# Substitutions in a minibinder against [CysO sulfur-carrier protein]-S-L-cysteine hydrolase

The target was [CysO sulfur-carrier protein]-S-L-cysteine hydrolase from Candidatus Hakubella thermalkaliphila.

Target sequence: MLRIRPEHIKQIIEHARREHPLECCGFLVGKDNEALKVYEMSNVDKSRTTYLMDPREQLQVYKQMEKDGTEIVGIYHSHPHSEAFPSPTDLRKVFYEDVYYLIVSLSDWDRPTVRVFKLIDSKIKEEEMVEIG

Starting binder sequence: QSKGDFELTSEGLKELGDAILEGKVDVDLYTEKDFKEYIKALRENIEKLKGIDKKLHQILKPILLYLELAYKEFFLNQ

A model of the two together, with the target as the first chain:
Amino acid sequence: MLRIRPEHIKQIIEHARREHPLECCGFLVGKDNEALKVYEMSNVDKSRTTYLMDPREQLQVYKQMEKDGTEIVGIYHSHPHSEAFPSPTDLRKVFYEDVYYLIVSLSDWDRPTVRVFKLIDSKIKEEEMVEIG
Amino acid sequence: QSKGDFELTSEGLKELGDAILEGKVDVDLYTEKDFKEYIKALRENIEKLKGIDKKLHQILKPILLYLELAYKEFFLNQ
């Protein structure tokens, strides 16, 4: 299960709203399945249906993780107009297999939904998210 | 000496990553052929490192992406 603070969930939802109607994306960084920090990333695709995190920003996060002794716990992106569920494109683009994938849907703008998955060997497993703090 | 073993060490890739962040990768210093061959070597090694060296595999991906975008911009005039 992914452990995450309410303020980080709020940050992710606000990031998705700011980038609407484009997909937003970012890293969840921490340790032992606990997200300690959210890194909002630029989506270089600038697309309503796909995302690709800026490579220079990714390198900055890796440098900071080395200093902090942290690791990637998860990756998030938004679906501005579809449900919070992995698309076929999301499955084809999986690079980080041993992390949580958090998807925010803004299909209902006033009531965003957030779902968490593991995407291993092209299989979708929905995972629990536990709010801490 | 196998292809791509120069600058594919963790230290070499970390140094390249730092150069990318500092804006010090000068594409003018490379022929298009040399740049393409380096990208090809990185692409071939990214799949081989999956499951062997997680840290190196992780930093290789954004480095490769950066270089692919720079190649398109500089040599293909997108």

All structures and binding effects described here were computed, and none was measured.

## Y66W + L69S

This mutant changed two residues on binder helix 3: Y66, which lay against target P55 and R56, and L69, which also touched P55. The pair was predicted to impair binding severely. No reliable binding pose emerged, so the effect of the bulkier tryptophan could not be separated from that of the small, polar serine.

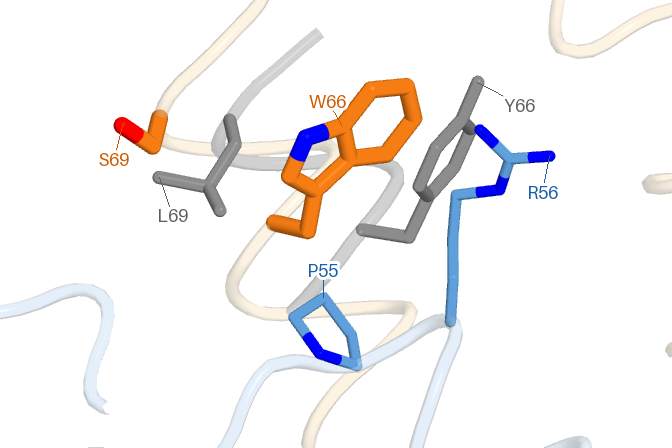
Y66W + L69S laid onto the parent's pose near target P55 and R56, with old side chains gray, new ones orange and target residues blue. These views use one predicted model apiece and draw its polar contacts as dashes; some don't hold up in repeat predictions, and the text doesn't count them.

## L21A

Binder L21, on helix 1, touched target R56, L59 and Q60, and its backbone hydrogen-bonded to R56. Trimming it to alanine was predicted to impair binding. The mutant could not be placed with confidence, suggesting that the starting interface depended on the leucine's nonpolar surface.

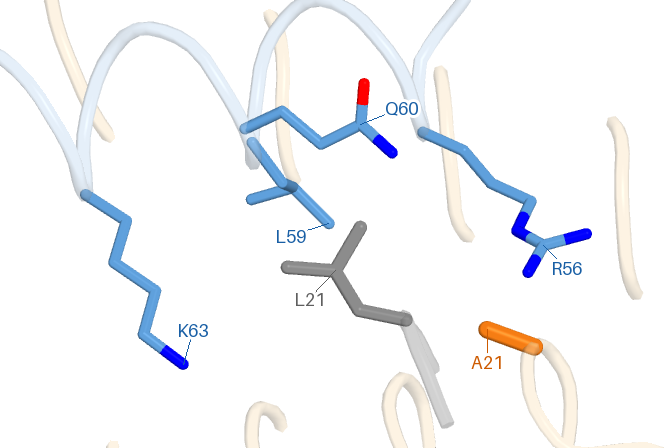
L21A overlaid on the parent's pose, with target R56, L59, Q60 and K63.

## I46T

Threonine replaced binder I46, a helix 2 residue resting against target F95. Predicted binding was greatly impaired, and the complex had no dependable arrangement. A hydroxyl may have suited neither the aromatic neighbor nor the packing between the binder's own helices.

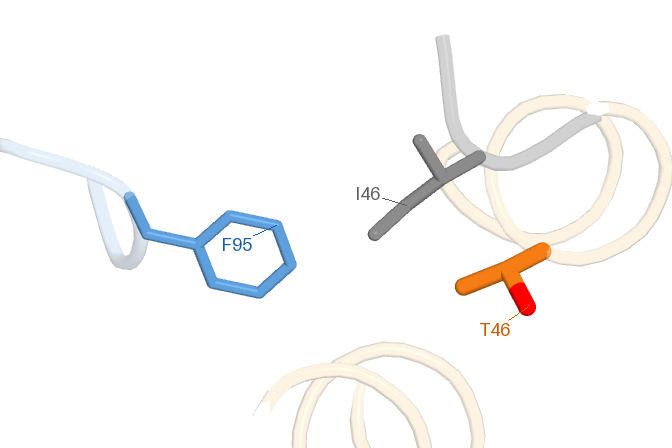
I46T overlaid on the parent's pose beside target F95.

## E22D

Binder E22, on helix 1, had no persistent contact with the target. Shortening it to aspartate was predicted to improve binding greatly. D22 made no persistent contact either, but binder L21 now touched target K63, and binder K54 formed a salt bridge with target D98. The benefit may have been indirect, through a small adjustment in how the binder sat. This mutant became the parent sequence.

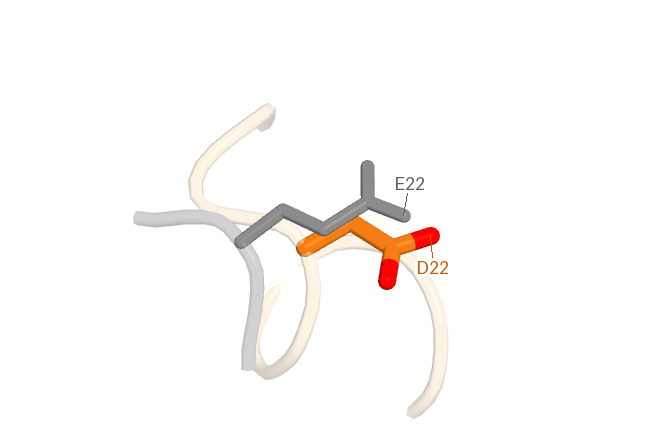
E22D, with no target residue near enough to be drawn.

## G23E + K61M

Binder G23 lay in a loop without lasting target contact, while K61 on helix 3 leaned on target F95. Together, the substitutions were predicted to impair binding. E23 formed a salt bridge with target R56, and M61 touched target F95 and Y96. However, binder K54 lost its salt bridge to target D98, and binder P62 parted from target Y62. These losses may have outweighed the gains.

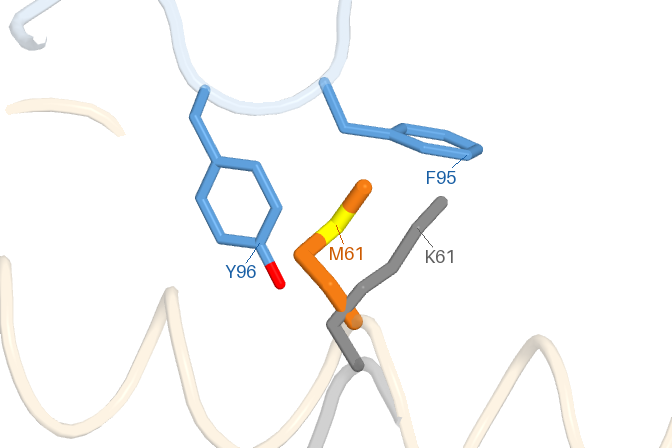
K61M with target F95 and Y96.

## P62I

Binder P62 sat within helix 3, against target P55, Q58, L59 and Y62. Isoleucine here was predicted to improve binding substantially, and it was carried into the parent sequence. I62 kept the same partners. Nearby, binder Q58 and K61 gained hydrogen bonds to the backbone of target F95, and binder K55 reached target Y62, although binder H57 left F95. Proline lacks the amide hydrogen that a regular helix needs, so replacing it probably let helix 3 settle better while keeping the patch nonpolar.

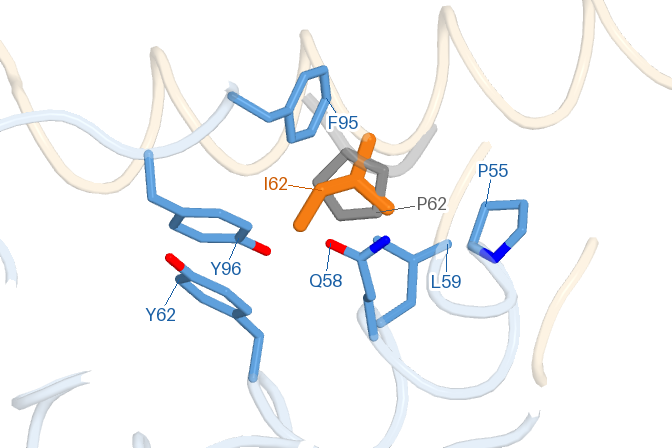
P62I among target P55, Q58, L59, Y62, F95 and Y96.

## Q58A

Binder Q58 touched target Y62 and Y96 and hydrogen-bonded to the F95 backbone. The substitution to alanine was predicted to impair binding. A58 retained only Y62, and binder I63, L65 and L69 each gave up a contact, despite gains elsewhere. A methyl group cannot replace the amide's hydrogen bond, which likely contributed to the cost.

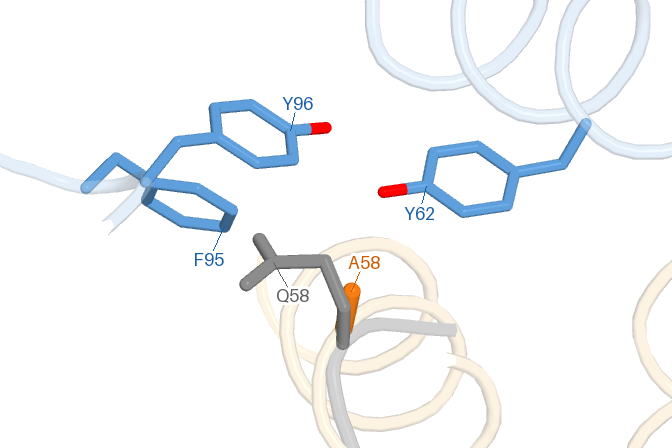
Binder Q58A with target Y62, F95 and Y96.

## G17V + D18Q

On binder helix 1, G17 grazed target L59 and D18 formed a salt bridge with target K63. A large impairment of binding was predicted for the double mutant. Neither new residue held a target contact, and binder Q58 slipped off target Y62. Removing the negative charge beside K63 was one plausible cause, and adding bulk at the glycine was another.

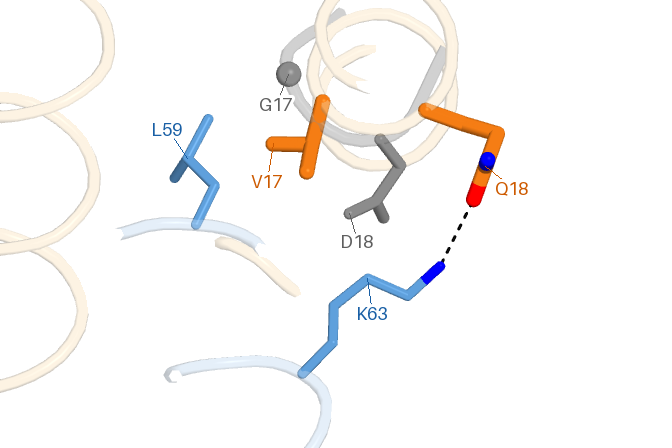
G17V + D18Q near target L59 and K63.

## Q58K

Lysine took the place of binder Q58, which lay against target Y62 and Y96 and bonded to the F95 backbone. This was predicted to impair binding sharply. K58 touched only Y96, and neither it nor binder K61 hydrogen-bonded to F95. A longer, charged side chain seemed a poor substitute for the neutral amide, perhaps also because other binder lysines were close by.

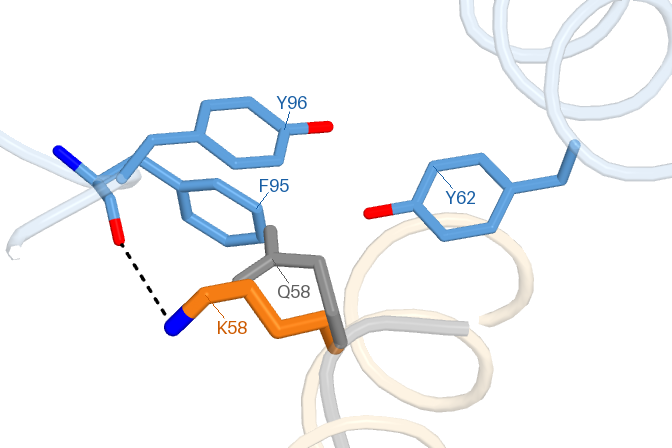
Binder Q58K with target Y62, F95 and Y96.

## Q58F

The same binder glutamine, with its tyrosine contacts and its bond to target F95, was changed to phenylalanine. Modelled binding was strongly impaired. The ring reached target Y62, M65, I72 and Y96 but could not make the hydrogen bond. Binder K55 and I62 lost target Y62, and binder I63 lost target L59, so the ring apparently gained its contacts at its neighbors' expense.

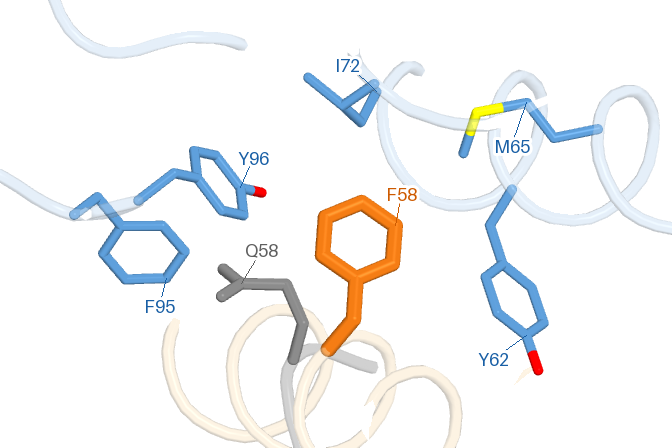
Binder Q58F among target Y62, M65, I72, F95 and Y96.

## L21V

In the parent sequence, binder L21 touched target L59, Q60 and K63, with a backbone hydrogen bond to R56. Valine was predicted to leave binding essentially unchanged and was not carried forward. V21 preserved all these interactions, although binder Q58 lost target Y62. In this background, the full length of leucine appeared unnecessary.

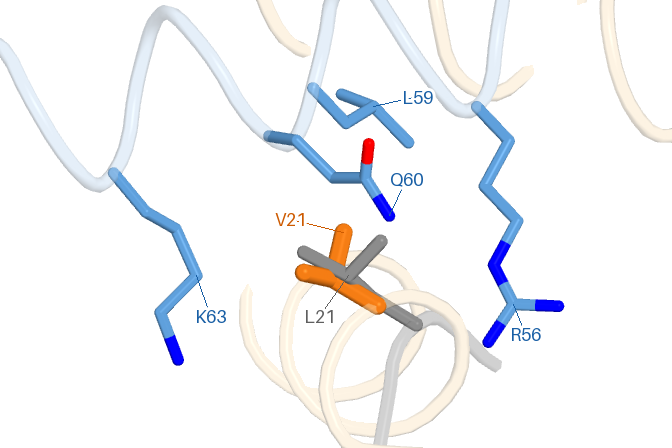
L21V with target R56, L59, Q60 and K63.

## I20Y + I62K

Binder I20 hydrogen-bonded through its backbone to target R56, and binder I62 nestled among target P55, Q58, L59 and Y62. Replacing both was predicted to impair binding drastically. No trustworthy pose remained. Burying lysine's charge in a largely nonpolar patch was a likely penalty, though the larger tyrosine could also have contributed.

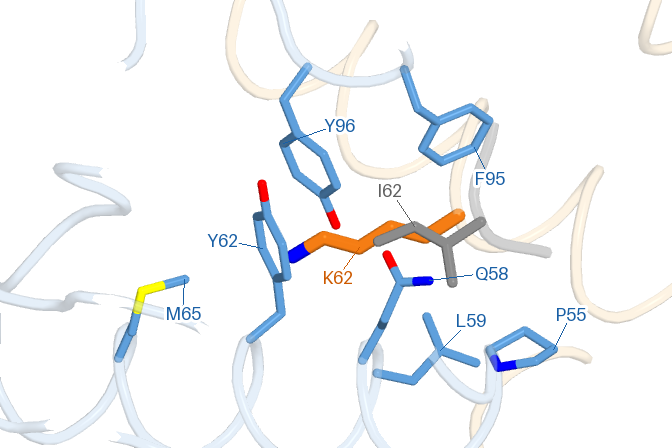
I62K overlaid on the parent's pose, with target P55, Q58, L59, Y62, M65, F95 and Y96.

## I62A + L65E

This mutant shortened binder I62, which met target P55, Q58, L59 and Y62, and put a charge at binder L65, which met target L52, P55 and F95. It was predicted to impair binding. A62 reached only target Q58 and L59. E65 kept L52 and P55 and hydrogen-bonded to target Q58, but lost F95. The hydrogen bonds from binder Q58 and K61 to F95 also disappeared. The new polar bond probably could not repay those losses and the thinner nonpolar packing.

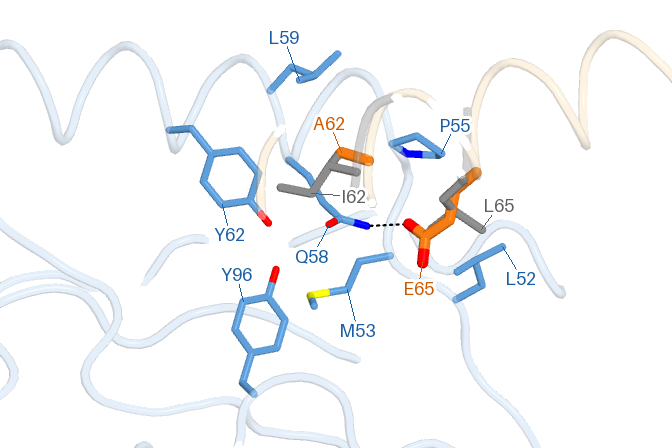
I62A + L65E with target L52, M53, P55, Q58, L59, Y62 and Y96.

## L69Y

Binder L69, resting on target L52 and P55, was enlarged to tyrosine. The substitution was predicted to impair binding heavily. Y69 kept both partners and added target V44, but the binder shifted. Binder L21 lost its backbone bond to target R56, binder K55 and Q58 left target Y62, and binder D18 approached the like-charged target E66. Accommodating the ring seemed to disturb even distant parts of the interface.

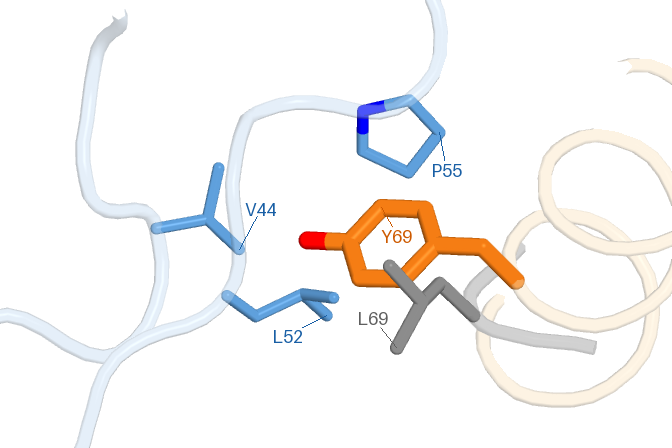
L69Y beside target V44, L52 and P55.

## L69K

Here binder L69, the partner of target L52 and P55, became lysine. The prediction was a severe impairment of binding. K69 made no stable target contact, and binder L65 lost target F95. The nonpolar patch presumably offered nothing to compensate for drawing a charged group out of water.

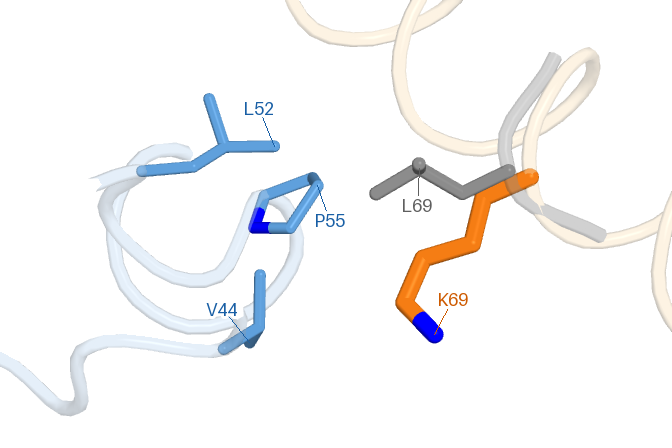
L69K beside target V44, L52 and P55.

## I59H + I62W

Binder I59 and I62 both touched target Y62, and I62 also met target P55, Q58 and L59. Introducing histidine and tryptophan was predicted to impair binding greatly. The binder's placement became uncertain, leaving no contacts to interpret. Tryptophan may have overfilled the site, or the more polar histidine may have weakened packing against Y62.

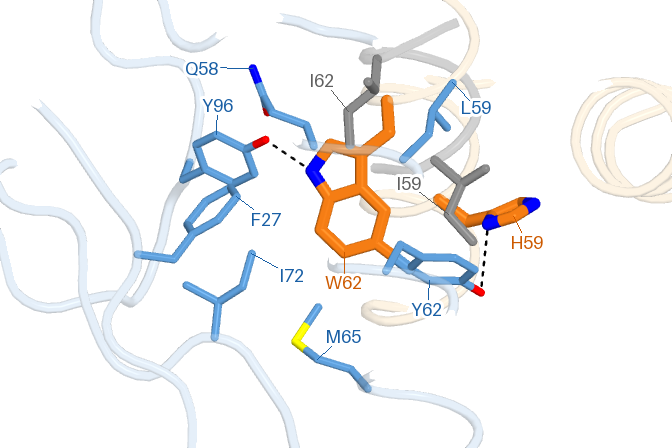
I59H + I62W overlaid on the parent's pose, with target F27, Q58, L59, Y62, M65, I72 and Y96.

## L69V

Valine, also nonpolar but shorter, replaced binder L69 against target L52 and P55. It was predicted to impair binding by a wide margin. V69 only brushed P55, and binder K55 lost target Y62. Alongside the tyrosine and lysine mutants, this suggested that the position needed leucine's reach and shape as well as its hydrophobicity.

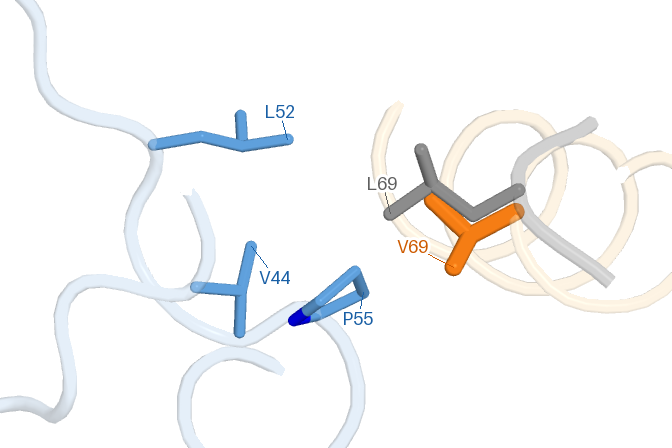
L69V beside target V44, L52 and P55.

## L21A + F75L

Binder L21 contacted target L59, Q60 and K63 and bonded through its backbone to R56, whereas binder F75 on helix 3 had no regular target contact. The combination was predicted to improve binding, and it became the parent sequence. A21 kept the same packing partners, with its backbone bond now going to target Q60, and L75 stayed off the interface. Binder I20 gained packing against target R56, and binder D18 against target K63, although D18 also neared the acidic target E66. Binder Q58 lost target Y62, and binder L69 lost target L52.

A smaller residue may have let helix 1 sit closer. However, L21A alone had impaired predicted binding in the starting sequence, so the benefit could have depended on F75L, on the earlier substitutions, or on both.

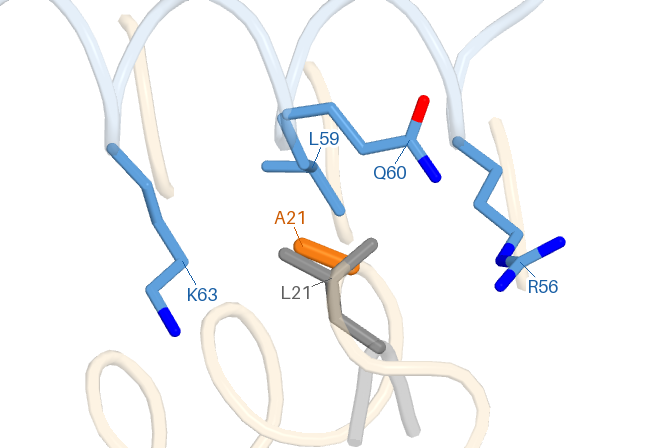
L21A with target R56, L59, Q60 and K63.

## Final sequence and what the predictions favored

The best design carried L21A + E22D + P62I + F75L. It had a confidently modelled interface and was predicted to bind far better than the start.

Final binder sequence: QSKGDFELTSEGLKELGDAIADGKVDVDLYTEKDFKEYIKALRENIEKLKGIDKKLHQILKIILLYLELAYKEFLLNQ

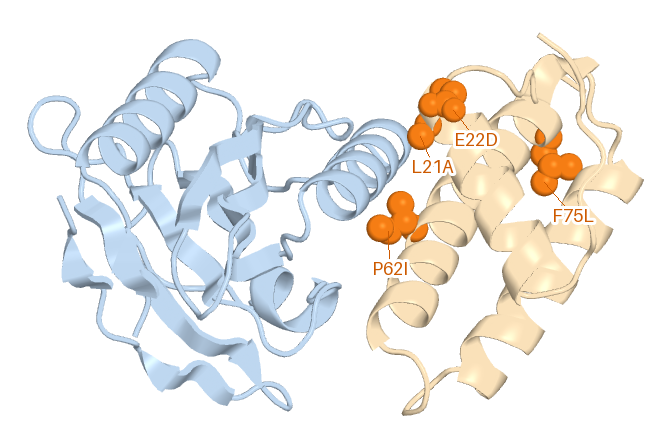
The whole final complex, with the target pale blue, the binder pale orange and the side chains that differ from the start as orange spheres.

The predictions favored a nonpolar face on binder helix 3, formed by I59, I62, I63, L65, Y66 and L69, covering target L52, P55, L59 and Y62. Isoleucine did best at binder position 62 and leucine at 69. Next to this face, they favored glutamine at binder position 58, which joined K61 in hydrogen-bonding to the target F95 backbone.

On helix 1, binder I20 and a nonpolar residue at 21, whose preferred size depended on the background, covered the target helix from R56 to K63. Aspartate was preferred to glutamate at binder position 22. Complementary charges lined the final interface, with binder K14, D22 and K54 paired with target E66, K63 and D98, respectively.

The predictions argued against proline at binder position 62, threonine at 46, loss of the amide at 58, and shorter, aromatic or charged residues at 69. Small, charged or very bulky residues at 62 and removal of the D18 charge also fared poorly, though only tested alongside other substitutions. Overall, the predictions favored side chains that fitted without displacing their neighbors over larger ones that touched more of the target.